Mutating a helical minibinder against YecD

The starting design was a helical minibinder of 77 residues, and it sat with its first and third helices against the bacterial isochorismatase family protein YecD. All the structures and binding effects that follow were predicted by computer, and none should be taken as an experimental finding.

Target sequence: MKSALLVIDVQEGLFTPPPADAGAVVERINRLSAGARKAGAPVIFIQHQTAHQELPHGSDAWRLHAGLQVEEGDHRVEKTTPDSFLRTRLGPLLIANGVSRLVICGYSTEFCVDTTTRRAAGLGYPVTLAADAHTSHDKPHASGRQIREHHNATLSNIESFGVAINALPTADVRF

Starting binder sequence: MDEIALFLEYAEAEIDAARARGDLEGAREFAENFLRFKAEFEALERDEDATEEELRELYARYFNEFERLVEERRRAQ

This is the structural model for those sequences.
Amino acid sequence: MKSALLVIDVQEGLFTPPPADAGAVVERINRLSAGARKAGAPVIFIQHQTAHQELPHGSDAWRLHAGLQVEEGDHRVEKTTPDSFLRTRLGPLLIANGVSRLVICGYSTEFCVDTTTRRAAGLGYPVTLAADAHTSHDKPHASGRQIREHHNATLSNIESFGVAINALPTADVRF
Amino acid sequence: MDEIALFLEYAEAEIDAARARGDLEGAREFAENFLRFKAEFEALERDEDATEEELRELYARYFNEFERLVEERRRAQ
């Protein structure tokens, strides 16, 4: 069973200002990517882009967060929706690499991480959500940490996809 | 999962982008690559001697060729 790591939307513009626990989350993502590479699991960085506004392709805001460890063999996938699969190269890339399960981390917990996790499970991928390696900004109704904790509990409790979604701390994630 | 459907979804996005920038030749090349892929992949799926690894390798070959075509057309812009 071959895993891949998805690192969703960890981009300069989205981390300025920093979301909850940004420094610790980036560090944990680097531990995940190092573990993935050691095990021969593909590392895939997903970059959200907008046509005209905050994240135009090639802009400084669009670039991967400078704190991320990126290696030559890593993959990049560009997207324009919260669903990392929709109209992107992600699905074919995973199939071509023989990937059968996913580890997911990144930003934002309640938007692109949530949407991609549910889409992946719907496509038949078992998912390990790295429970302490995804984040969001504080909102008027909930802190970024509360949002993270809520989604860890909610996503891992969905039983009807036919594959499991588990939420595990980075230290417990295996490739 | 439907491997052909995921490739089609990606291919259609690239065809639409090529048409939007006026690159009708690129759009045709993308469509032709996908149609050859689909025909060969379906034929291999029906082959009783085909292995899962052979299916994956065929898939990877067409995906890599498609990626090469996309990059080629982008440079021409």

The site centred on a target helix carrying R89, G91, P92, L93, I95 and A96. From the binder's first helix, E3 rested on I95, L6 on G91 and L123, Y10 on T88, R89 and P92, and A13 on R87. Binder E9 made a hydrogen bond to the backbone of R87 and a salt bridge with R119, while M1, at the tip of the chain, lay against I95 and Y125.

From the binder's third helix, Y59, A60 and F63 together covered target P92, L93, I95 and A96. On either side of them, binder R56 hydrogen-bonded to the backbone of A96 and touched G98, and binder E67 paired with R89. Each variant was made from the best design so far, which we will call the baseline.

1. The F63->L variant looked like a worse binder than the baseline in the prediction. In the binder's third helix, F63 had laid its ring against target P92, L93 and A96. Leucine kept no stable contact, and the binder took up a different pose. Both side chains are hydrophobic, so the likely lesson was about shape: a broad ring could span this patch where a shorter, branched group could not. F63 stayed.

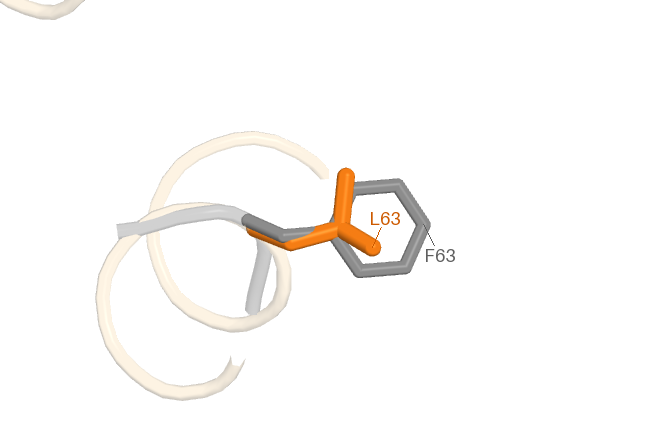
F63->L, with the old binder laid onto the new pose and no target residue near enough to draw; close-ups show the old side chain in gray, the new one in orange and target residues in blue. These views use one predicted model apiece and draw its polar contacts as dashes; the description keeps to bonds found in a majority of the models.

2. For L8->E, predicted binding to the target was higher. Position 8 lay in the binder's first helix, and neither leucine nor glutamate held a contact with the target there. Glutamate generally suits a water-facing position better than leucine does, but the contacts did not explain the gain. The variant became the baseline.

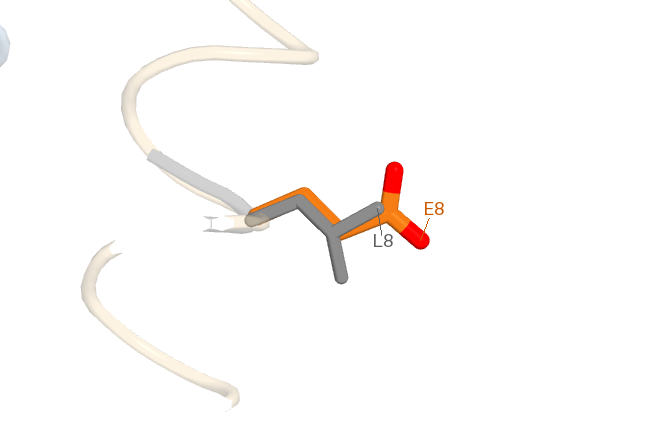
L8->E, with no target residue close enough to be drawn.

3. When we introduced E3->K, what we saw in the model was tighter binding. Near the start of the binder's first helix, both residues leaned on target I95. Lysine offers a longer run of methylene groups, which may have suited that nonpolar neighbour, and it also reverses the charge. No new salt bridge appeared, however, so the cause remained uncertain. K3 was carried forward along with E8.

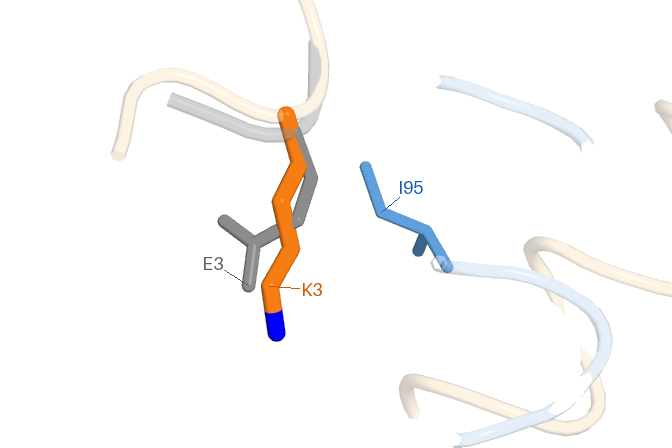
E3->K beside target I95.

4. The computed binding of L6->I was probably equal to that of the baseline. By this stage L6, in the binder's first helix, only grazed target G91, P92, I95 and R119, and isoleucine settled more firmly against the first three. Meanwhile binder E9 gained a salt bridge with R119 but lost its packing and backbone hydrogen bond with R87. These changes may have cancelled, and L6 was retained.

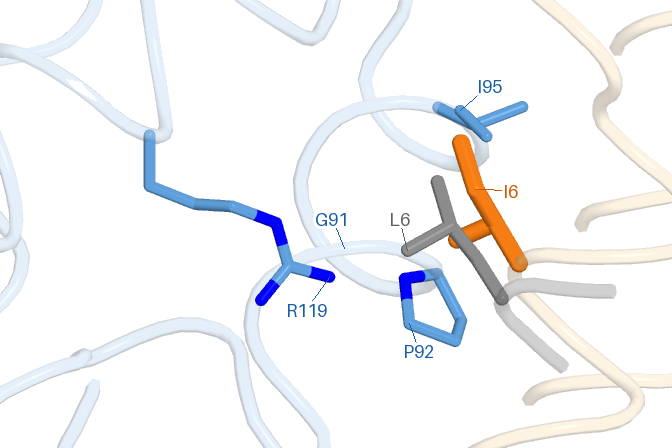
L6->I among target G91, P92, I95 and R119.

5. With R36->G and E42->Q in place, the binder was predicted to outbind the baseline. Both positions lay in the binder's second helix, and neither had a lasting contact with the target before or after. The pair removed one positive and one negative charge and introduced a flexible glycine. An indirect effect on how the helices sat was possible, but the contacts gave no explanation, and we could not credit either mutation alone. Both joined the baseline.

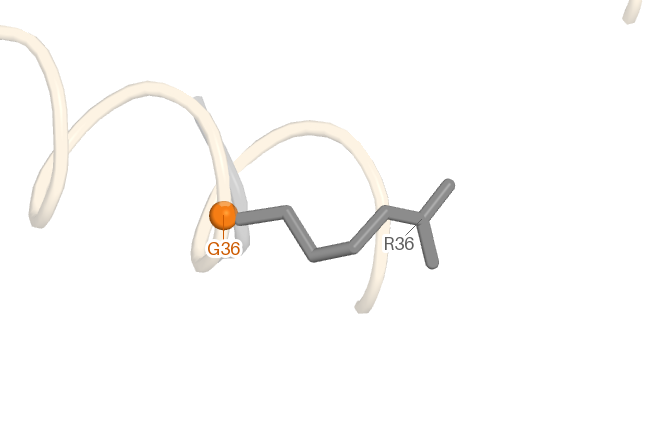
R36->G, with no target residue within drawing distance.

6. The variant combining K3->R and Y10->W looked like neither a better nor a worse binder than the baseline in the model. On the binder's first helix, arginine rested on target I95 as lysine had, and tryptophan covered T88, R89 and P92 as tyrosine had. Each mutation preserved the character of its position, long and positive at one and aromatic at the other, which probably accounted for the unchanged contacts. Neither was adopted.

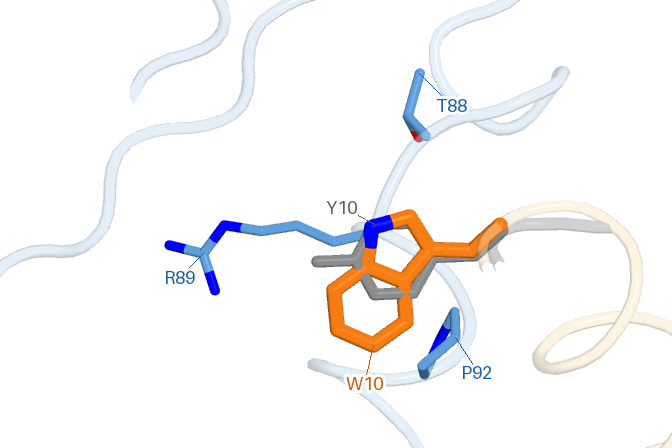
Y10->W against target T88, R89 and P92.

7. For E8->L, predicted binding was steady. This restored the original leucine in the binder's first helix, again without a contact at that position, although neighbouring binder E9 picked up a salt bridge with target R119. Undoing the mutation of variant 2 thus had no clear cost. Its earlier benefit may have depended on the rest of the sequence, or may not have been robust. The baseline kept E8.

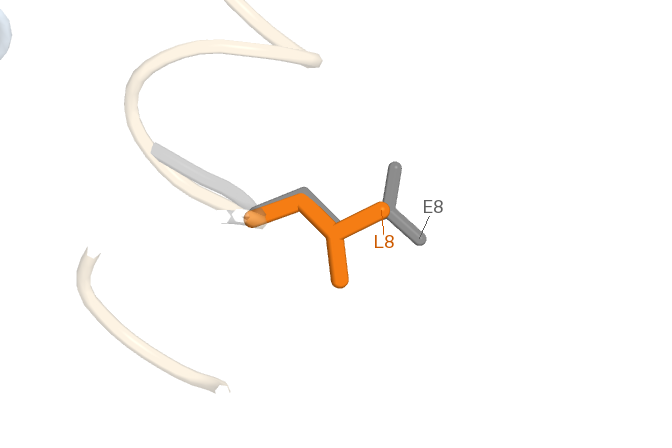
E8->L, with no target residue near enough to appear.

8. When we introduced E65->K, the model showed binding holding level. Position 65 belonged to the binder's third helix, between the contact residues F63 and E67, yet neither glutamate nor lysine engaged the target from there. Even a charge reversal seemed to matter little at a position with no partner across the interface. E65 remained.

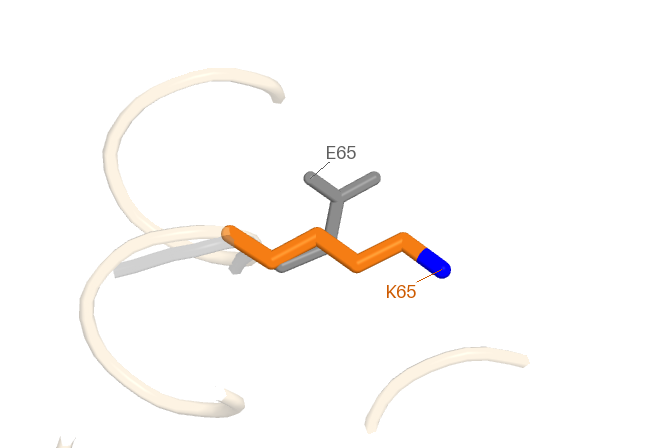
E65->K, with no target residue close enough to show.

9. The computed binding of E9->D with Y10->S was likely worse than that of the baseline. In the binder's first helix, the shorter aspartate kept the packing and backbone hydrogen bond with target R87 but no longer reached L86. Serine made a hydrogen bond to the backbone of T88, in place of the tyrosine's broad contact with T88, R89 and P92. Elsewhere, binder L6 gained contact with I95, and binder R74 formed a salt bridge with target E78. The new contacts apparently did not repay the lost packing, though we could not divide the blame between the two mutations. Both were dropped.

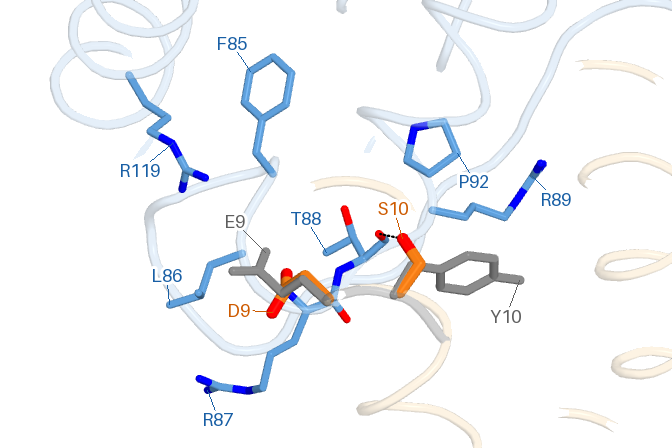
E9->D and Y10->S, with target F85, L86, R87, T88, R89, P92 and R119.

10. With L6->I in place, this time on the baseline carrying G36 and Q42, the binder was expected to match that baseline. Leucine now lay against target L123, whereas isoleucine again turned to G91, P92 and I95, and binder E9 again gained the salt bridge with R119. Position 6 seemed able to trade one nonpolar surface for another. That salt bridge had also now appeared in three variants without a predicted gain. L6 stayed.

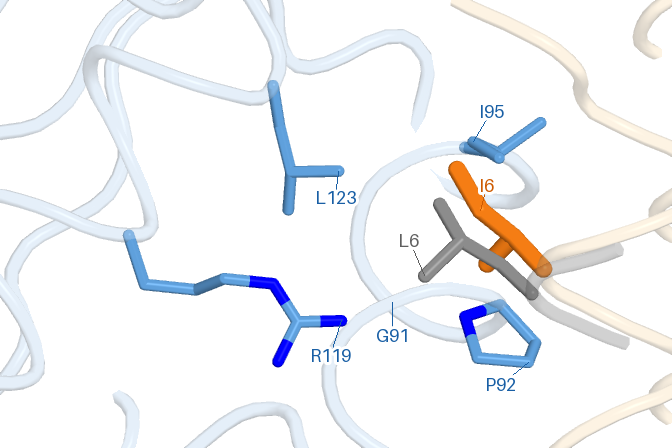
L6->I amid target G91, P92, I95, R119 and L123.

11. The F63->M variant came out of the prediction as a poorer binder than the baseline. From the binder's third helix, methionine still touched target P92 and A96, but it lost L93. A slender, flexible chain presumably covered the patch less completely than the ring. Taken with the leucine result, this suggested that being hydrophobic was not enough here, and F63 was kept.

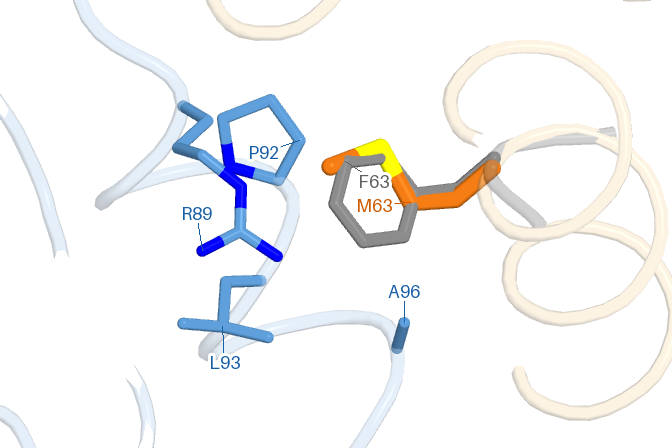
F63->M facing target R89, P92, L93 and A96.

12. For A13->S, modelled binding to the target was essentially unchanged. Both small residues sat against target R87 from the binder's first helix, and the added hydroxyl found no hydrogen bond with the target. The position appeared to accept a little polarity without profiting from it. The alanine was retained.

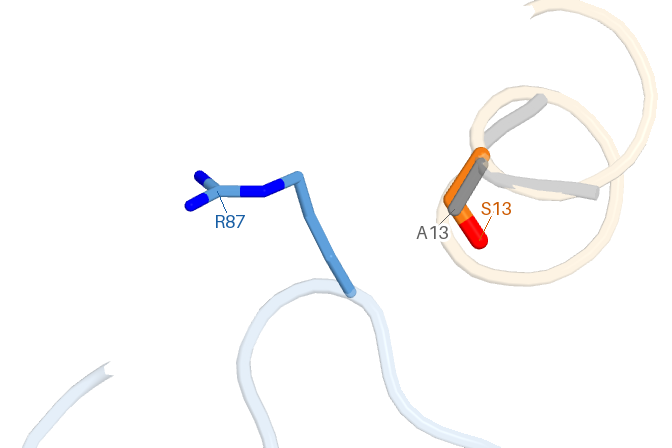
A13->S next to target R87.

13. When we introduced K3->E, what we saw was looser predicted binding. The binder's original glutamate still rested on target I95, so the contacts again did not distinguish the two residues. But this reversal agreed with variant 3: in two different backgrounds, the predictions preferred lysine to glutamate. K3 stayed in the baseline.

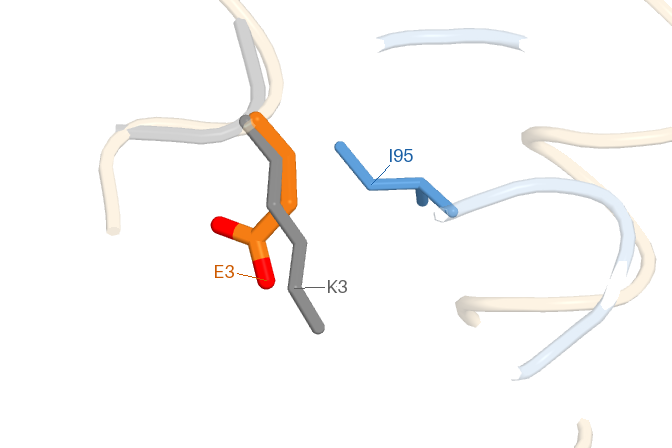
K3->E alongside target I95.

14. The computed binding of M1->Y was probably weaker than that of the baseline. At the binder's N-terminus, methionine had reached target I95, L123 and Y125, while tyrosine kept only L123. The flexible chain may have fitted among those three side chains in a way that a rigid ring could not. M1 was kept.

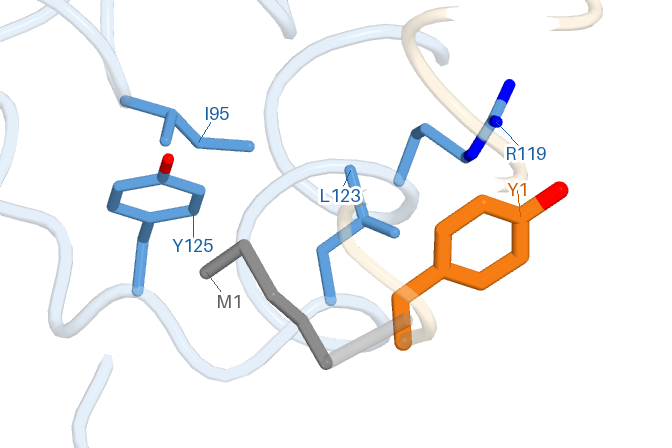
M1->Y near target I95, R119, L123 and Y125.

15. With K3->R and F7->H in place, the binder was predicted to underperform the baseline. Both lay in the binder's first helix, where arginine maintained the contact with target I95 and histidine, like phenylalanine, just brushed P92. The contacts therefore did not account for the loss. Since R3 had been tolerated in variant 6, suspicion fell on the more polar histidine, but neither mutation was tested alone. Both were discarded.

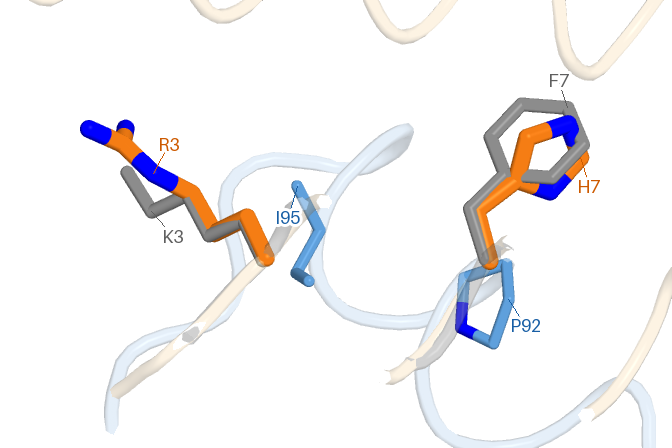
K3->R and F7->H, with target P92 and I95.

16. The L6->D variant looked like a far worse binder than the baseline in the model. Binder L6 had rested on target L123, while aspartate lay against I95 instead. The damage spread, as binder M1 lost I95 and binder E9 lost L86. A carboxylate is costly to remove from water and gets nothing back from a hydrocarbon surface, which could explain why this position accepted isoleucine but not aspartate. L6 remained.

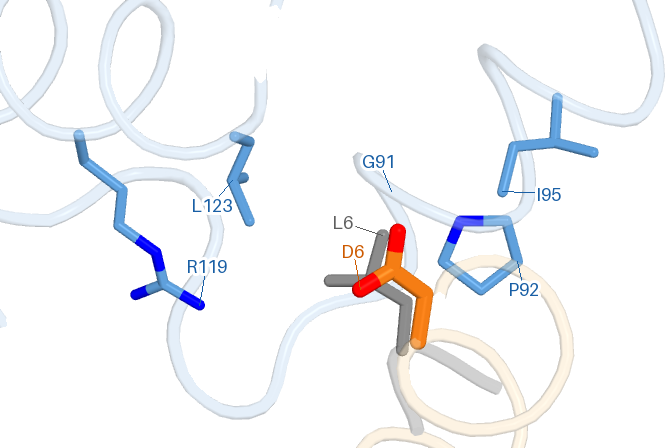
L6->D surrounded by target G91, P92, I95, R119 and L123.

The best design overall was the one reached at variant 5, carrying E3->K, L8->E, R36->G and E42->Q. It was predicted to bind far better than the start, with a confidently modelled interface, although only one of its four mutated positions touched the target.

Final binder sequence: MDKIALFEEYAEAEIDAARARGDLEGAREFAENFLGFKAEFQALERDEDATEEELRELYARYFNEFERLVEERRRAQ

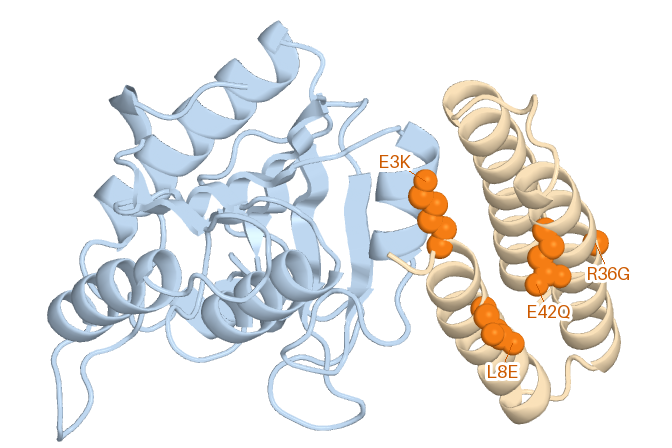
The whole final complex, with the target in pale blue, the binder in pale orange and the side chains that differ from the start as orange spheres.

So what did this target want? The predictions favored nonpolar cover over its exposed helix and the nearby L123 and Y125. On the binder, that meant phenylalanine at 63 across P92, L93 and A96, leucine or isoleucine at 6, and flexible methionine at 1. They also favored lysine over glutamate at 3, beside target I95, and a glutamate at 9 paired with an aromatic ring at 10, along target L86 to P92. Alanine or serine served at 13. Binder R56, Y59, A60 and E67 completed the interface but were never varied, and the case for the changes away from the interface was less clear.

The predictions argued most strongly against aspartate at binder position 6, and also against leucine or methionine at 63, tyrosine at 1, shortening 9 and 10 together, and pairing R3 with H7. In these models, an extra salt bridge did not bring a gain, while giving up nonpolar cover repeatedly went with weaker predicted binding.